A minibinder for the bacterial ribosomal silencing factor RsfS

The starting design is a 91-residue minibinder that lays two helices against the bacterial ribosomal silencing factor RsfS, covering part of its sheet and the nearby loops. All structures and effects on binding described here are computed, not measured.

Target sequence: MSQNEFINKNVDEIADNKELEFPLNIAMASAWILGNFKGINLKVLDMRKTTSLADYFVLASATNSAMANAMSDEIGKQMKRKGQTIVSKEGLHQSTDWILIDAGDIIVHIFDESSREAYDIDNLWSVPSVDIPNEYYYSDEAESTSGDEKGYF

Starting binder sequence: SEAEKKEDARLGKIYGAFLRVLQPRKEEIGELDDEAKHQRLKAKYRERAAGLLARVQAQAKKNPDFNKLANQVKALIAEIDGVISALARRQ

A model of the two together, with the target as the first chain:
Amino acid sequence: MSQNEFINKNVDEIADNKELEFPLNIAMASAWILGNFKGINLKVLDMRKTTSLADYFVLASATNSAMANAMSDEIGKQMKRKGQTIVSKEGLHQSTDWILIDAGDIIVHIFDESSREAYDIDNLWSVPSVDIPNEYYYSDEAESTSGDEKGYF
Amino acid sequence: SEAEKKEDARLGKIYGAFLRVLQPRKEEIGELDDEAKHQRLKAKYRERAAGLLARVQAQAKKNPDFNKLANQVKALIAEIDGVISALARRQ
Repeated sequence: MSQNEFINKNVDEIADNKELEFPLNIAMASAWILGNFKGINLKVLDMRKTTSLADYFVLASATNSAMANAMSDEIGKQMKRKGQTIVSKEGLHQSTDWILIDAGDIIVHIFDESSREAYDIDNLWSVPSVDIPNEYYYSDEAESTSGDEKGYF
Repeated sequence: SEAEKKEDARLGKIYGAFLRVLQPRKEEIGELDDEAKHQRLKAKYRERAAGLLARVQAQAKKNPDFNKLANQVKALIAEIDGVISALARRQ
């Protein structure tokens, strides 16, 4: 199974899961993508009762800029494939310390670790978080099971 | 105080980032030829901008430096209303 087929299959299983009502399904699929690209400190924040900016915020930390860019690119690719409109993408600085991806109903936030702590979007408003399955986080076991394609990115 | 200045700088960056991500794009809006898409964009963008304005105005009561950002959000709302009005006149 190619890396693209693996990602598409897992995104479809989440996005098409009838137990996850729109737009939570898209938020959770986004969290899975971020974890698959080795994102850490994943969170899905339920913003529905606190702000009109989005129904959910999806947060991840990236350990380097290449990882943050790969995460951002794959979110955009999968949103387009699932028929979701990416309204805009925004990098906060000339580096990739904070990337915002606005998909209308959800906003994805990708930080470097220091910026995650400094901006503290996690606690900007008092909101519930949605539980993230441990399987969403990257592991060497999952990589070995999924694949014969070990491209270095 | 130093703590208050740090918090205001933090909030200014956050609300500024939200304002930039909420900017309507002429290219995307110019491609809207479907009334259902038009109504969804109007409702979504205007509601989101109004929510941001409320947050920035609350902060401006504590620190008047946020009034500049509040005026920028008001300009965003006016731009959204202007785009909507131009599309309606094409009917």

Helix 1 supplies the hydrophobic centre: Ile14, Ala17, Phe18 and Val21 cover a patch that includes the target's Leu53, Phe57, Trp98, Leu100 and Leu124. Binder Arg10 and Lys13 flank target Tyr119, and binder Arg20 pairs with target Glu90. From helix 2, Lys44 and Arg48 form salt bridges to the target's Asp105 and Asp102, respectively. Each candidate is made from the best design so far, the working design, and compared with it.

1. The candidate with asparagine in place of Phe18 is predicted to bind far less avidly than the working design. The phenylalanine ring sits among the target's Leu53, Phe57, Leu100 and Leu124, and without it the binder cannot be placed reliably. A small polar amide presumably neither fills this greasy site nor finds hydrogen-bond partners there.

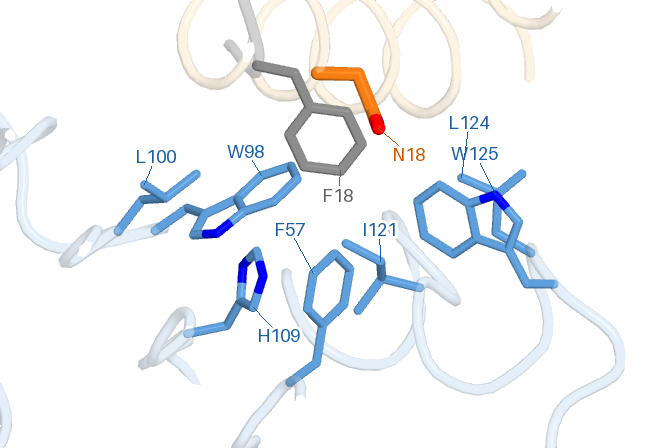
Asparagine (orange) in place of binder Phe18 (gray), with target residues in blue, including Phe57, Leu100 and Leu124. Only one of the repeated predictions is pictured each time, with dashes for its possible hydrogen bonds; the text follows the consensus of the predictions, so the two can differ.

2. Tryptophan in place of Leu52, on helix 2, seems to hurt predicted binding. The leucine only grazes target Leu53, and the indole finds no lasting contact. Binder Phe18 trades target Leu124 for His109, and binder Arg55 loses its hydrogen bond to the backbone of target Thr50, so the extra bulk may disturb how the helices sit.

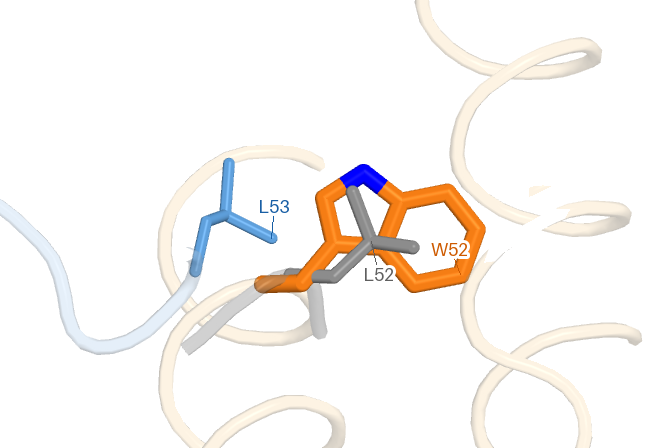
Tryptophan in place of binder Leu52, shown with target Leu53.

3. With asparagine in place of Phe18 and leucine in place of Arg48, the modelled interaction weakens sharply, and no dependable binding mode emerges. Both the aromatic ring and the charge that pairs with target Asp102 are gone. Since Asn18 alone is already so damaging, the leucine's share cannot be judged here.

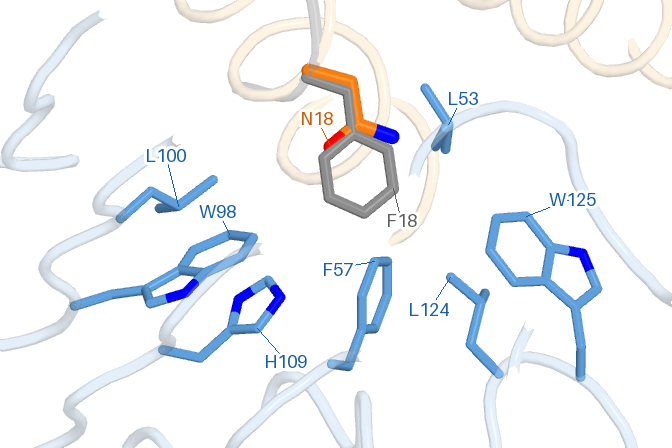
Asparagine in place of binder Phe18, laid onto the earlier design's pose, with target Leu53, Phe57, Leu100 and Leu124.

4. The candidate with alanine in place of Leu52 is expected to bind much less tightly. Its position on the target becomes uncertain, which the leucine's glancing contact with target Leu53 does not explain. Perhaps Leu52 supports the binder's own helical packing, and a methyl group is too small for that job.

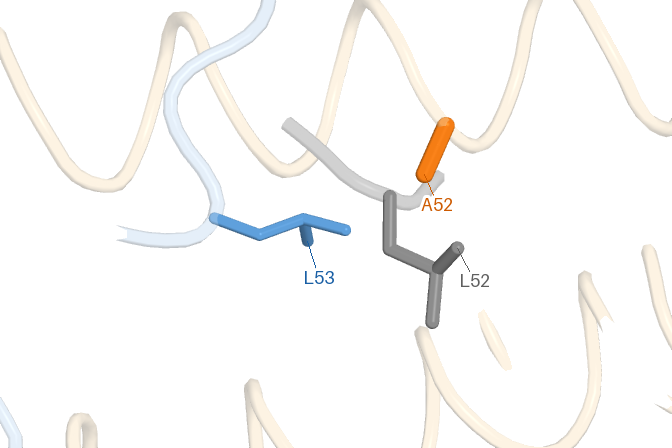
Alanine in place of binder Leu52, shown with target Leu53.

5. Lysine in place of Glu28, on helix 1, seems to do little to predicted binding. Either side chain rests on target Val87. Salt bridges appear from binder Arg40 to target Asp105 and from binder Lys44 to target Asp55, while binder Ile14 and Glu47 lose their holds on target Leu124 and Ser52. These shifts may cancel, and the mutation is not kept.

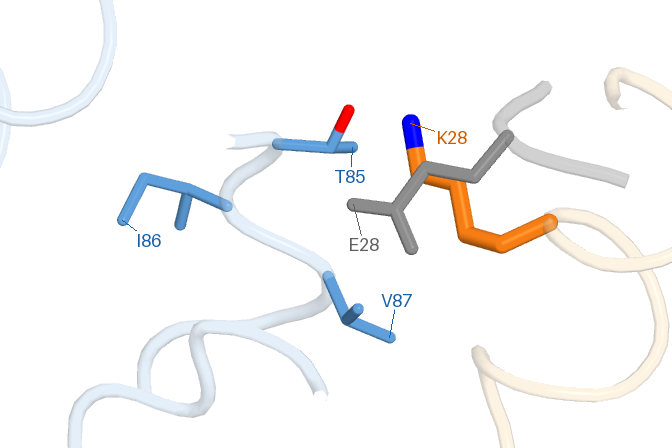
Lysine in place of binder Glu28, with the old binder laid onto the new pose beside target Thr85, Ile86 and Val87.

6. Once methionine is introduced in place of Arg20, the predicted interaction weakens. The salt bridge from helix 1 to target Glu90 disappears, and the neutral methionine finds no stable partner. The binder also shifts, its Lys44 parting from target Asp105 and its Ile14 and Phe18 from target Leu124. The charge pair may help hold the helix in register.

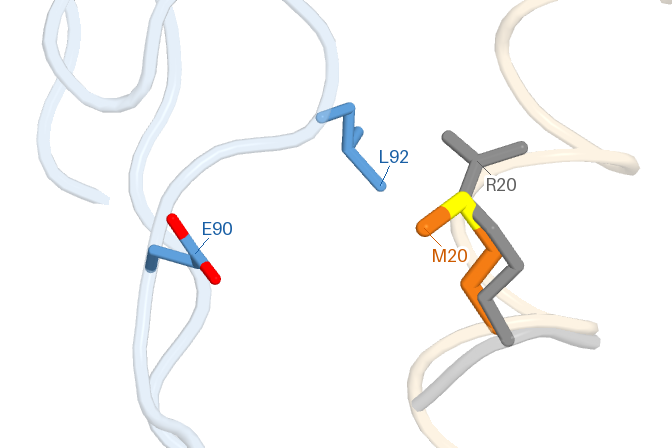
Methionine in place of binder Arg20, with target Glu90 and Leu92.

7. The candidate with leucine in place of Arg48, this time alone, is predicted to bind far more weakly. Leucine lies against the target's Ser52 and Leu53, but cannot reproduce the arginine's hydrogen bond to the Leu53 backbone or its salt bridge to Asp102. Nonpolar contact appears to be a poor substitute for those polar bonds.

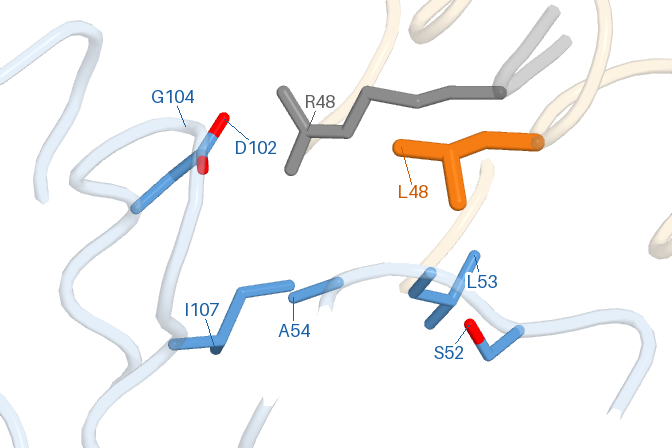
Leucine in place of binder Arg48, with target residues including Ser52, Leu53 and Asp102.

8. Glycine in place of Leu52 seems to hurt badly in the prediction, leaving no well-defined complex. Little direct contact is at stake, but glycine removes the side chain and tends to destabilize helices. Taken with alanine and tryptophan, this suggests that the binder's fold needs something of leucine's size here.

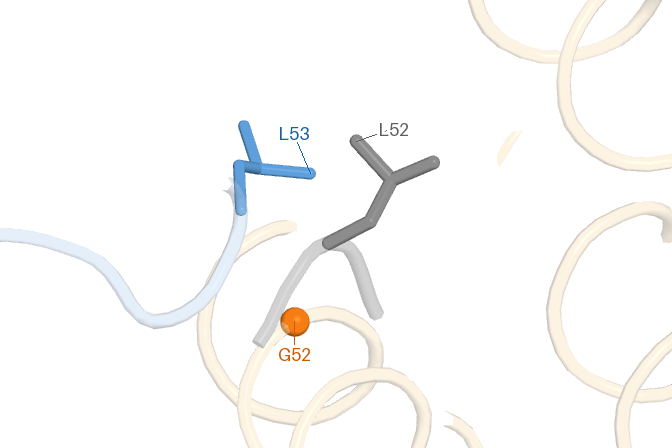
Glycine in place of binder Leu52, laid onto the earlier design's pose, with target Leu53.

9. With leucine in place of Arg10 and arginine in place of Phe18, the computed interaction weakens greatly, and the binder has no convincing placement. Leucine cannot make Arg10's hydrogen bonds to the backbone of target Tyr119 and Asp120, and Arg18 would bring a charge into the hydrophobic patch. Either could be costly, and their effects cannot be separated.

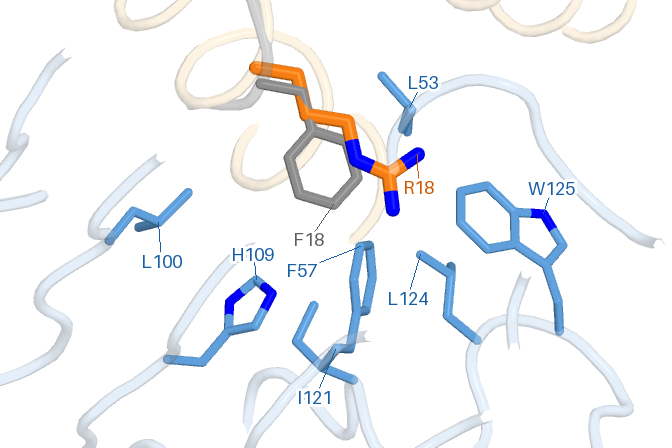
Arginine in place of binder Phe18, laid onto the earlier design's pose, with target Leu53, Phe57, Leu100 and Leu124.

10. The candidate with tyrosine in place of Glu28 and histidine in place of Tyr45 is predicted to bind far more avidly, and becomes the working design. Both original residues, one on each helix, lean on target Val87, whereas Tyr28 has no persistent contact and His45 only brushes it. The gains lie elsewhere: binder Ala17, Phe18 and Leu22 now meet target Leu100, His109 and Leu53, respectively. Helix 1 may be seated better, but neither mutation can take the credit alone.

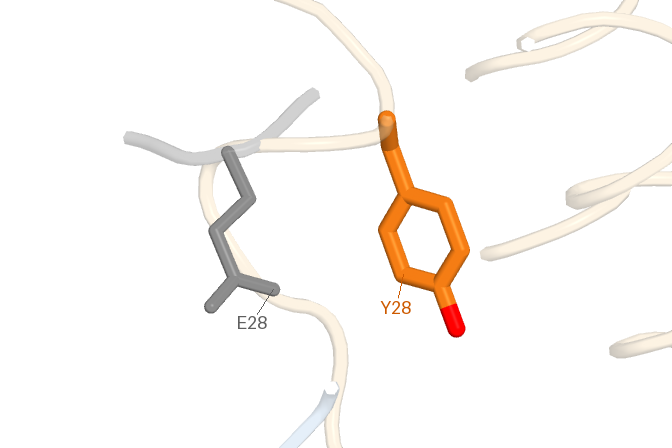
Tyrosine in place of binder Glu28, with the old binder laid onto the new pose and no target residue near enough to draw.

11. Phenylalanine in place of Arg55, on helix 2, seems to make no real difference to predicted binding, and is not kept. The ring preserves the contact with target Trp125 and reaches Thr51, but gives up the hydrogen bond to the target's Thr50 backbone. Either the exchange is even or the position matters little.

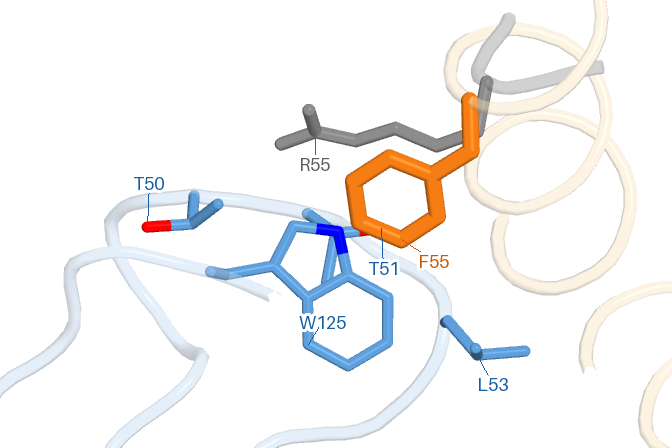
Phenylalanine in place of binder Arg55, with target Thr50, Thr51, Leu53 and Trp125.

12. Once glycine stands in place of Arg55, the modelled interaction persists essentially unaltered. Glycine retains neither the bond to target Thr50 nor the contact with target Trp125, so these apparently contribute little overall, perhaps because water can readily replace the hydrogen bond. The working design keeps its arginine.

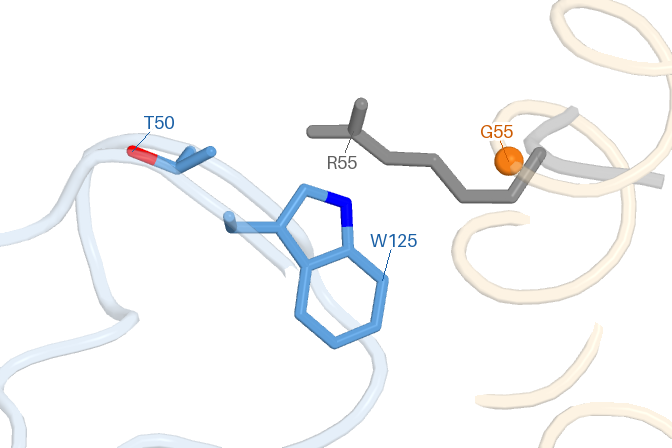
Glycine in place of binder Arg55, with target Thr50 and Trp125.

13. The candidate with arginine in place of Pro24 is expected to bind more tightly, and the mutation is carried forward. The proline has no consistent contact, while the arginine lies against Ser88 in the target's sheet. Next door, binder Arg25 gains a hydrogen bond to the backbone of target Leu53 and contact with Asp102, and binder Val21 trades target Glu90 for Leu53. Proline distorts helices, so its removal from helix 1 may matter as much as the new side chain.

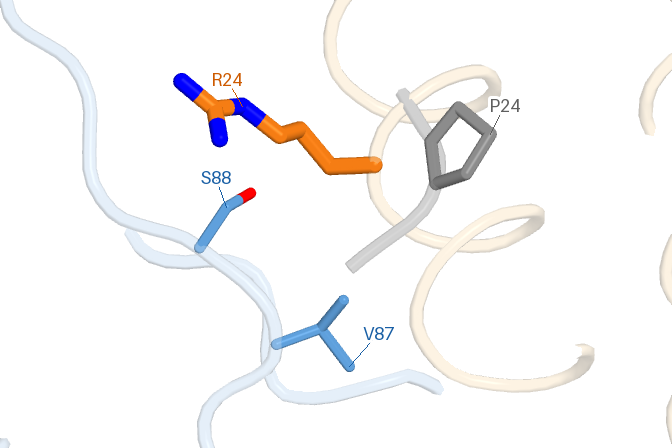
Arginine in place of binder Pro24, with target Val87 and Ser88.

14. Isoleucine in place of Arg25 seems to do severe harm to predicted binding. In the working design, this arginine forms a salt bridge with target Asp102 and hydrogen bonds to the backbone of target Leu53 and Gly104. Isoleucine still touches Asp102, but offers the carboxylate only hydrocarbon, which probably accounts for much of the loss.

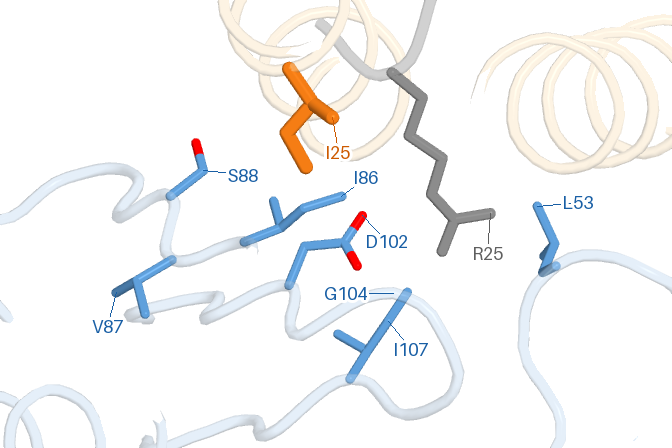
Isoleucine in place of binder Arg25, with target residues including Leu53, Asp102 and Gly104.

15. With valine in place of Arg25, the predicted interaction weakens drastically. The short side chain just skims target Val87 and makes none of the arginine's polar bonds. Binder Arg48 resumes its salt bridge to target Asp102, without rescuing the candidate. As with isoleucine, the likely deficits are reach and charge.

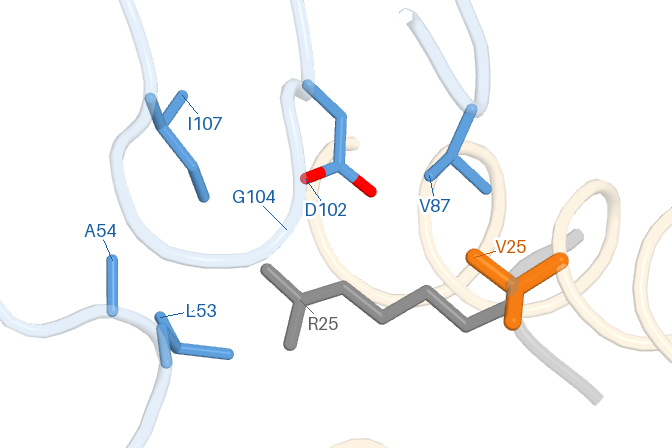
Valine in place of binder Arg25, with target residues including Leu53, Val87 and Asp102.

16. The candidate with tyrosine in place of His45, restoring the original residue, is predicted to bind more avidly and becomes the working design. The histidine by now has no regular contact, and tyrosine only lightly meets target Val87 and Gly104. Binder Arg48 exchanges a backbone hydrogen bond at target Gly104 for one at Ser52. These small changes do not clearly explain the gain, but the result suggests that the earlier double mutation owes more to Tyr28 than to His45.

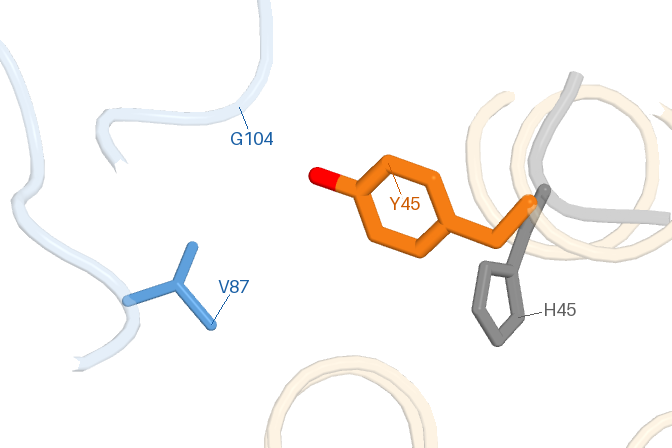
Tyrosine in place of binder His45, with target Val87 and Gly104.

17. Methionine in place of Arg55 seems to leave predicted binding where it is, and is not adopted. The arginine, at this stage, hydrogen-bonds to the backbone of target Leu124 and rests on Trp125, and methionine keeps only the latter contact. This fits the tolerance already seen with phenylalanine and glycine.

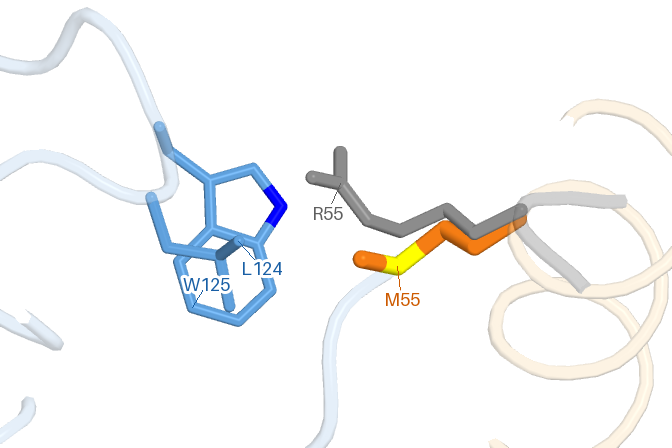
Methionine in place of binder Arg55, with target Leu124 and Trp125.

The best design overall is candidate 16, which is predicted to bind far better than the start and has a confidently modelled interface. It differs from the start only by arginine in place of Pro24 and tyrosine in place of Glu28, the latter now resting on target Thr85 and Val87.

Final binder sequence: SEAEKKEDARLGKIYGAFLRVLQRRKEYIGELDDEAKHQRLKAKYRERAAGLLARVQAQAKKNPDFNKLANQVKALIAEIDGVISALARRQ

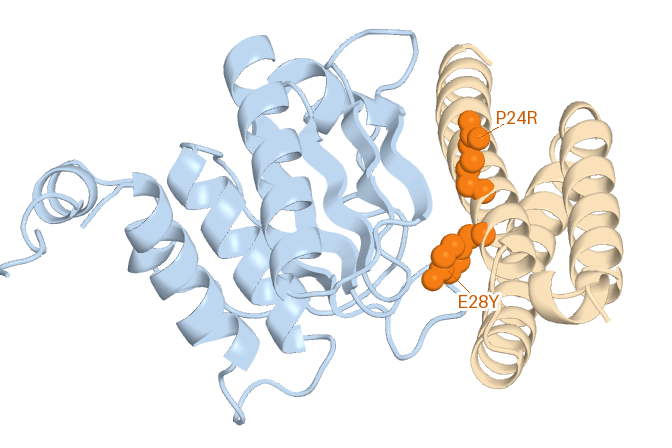
The whole final complex, with the target pale blue, the binder pale orange and the side chains that differ from the start as orange spheres.

Against RsfS, the predictions favor a hydrophobic helix face bordered by long, positively charged side chains. Binder position 18 wants a large nonpolar group such as phenylalanine against the target's Leu53, Phe57, Leu124 and Trp125, with binder Ile14, Ala17, Val21 and Leu22 extending that face. Arginines at binder positions 20, 25 and 48 pair with the target's Glu90, Asp102 and Asp55 in the final complex, and the latter two arginines also hydrogen-bond to the backbone of target loops.

The predictions also favor arginine over proline at binder position 24, tyrosine at 45 and probably at 28, and leucine at 52 despite its minimal contact, while position 55 tolerates every replacement tried. What they disfavor is a polar or charged residue at 18, hydrophobic replacements for the arginines at 20, 25 and 48, and a much smaller or larger side chain at 52.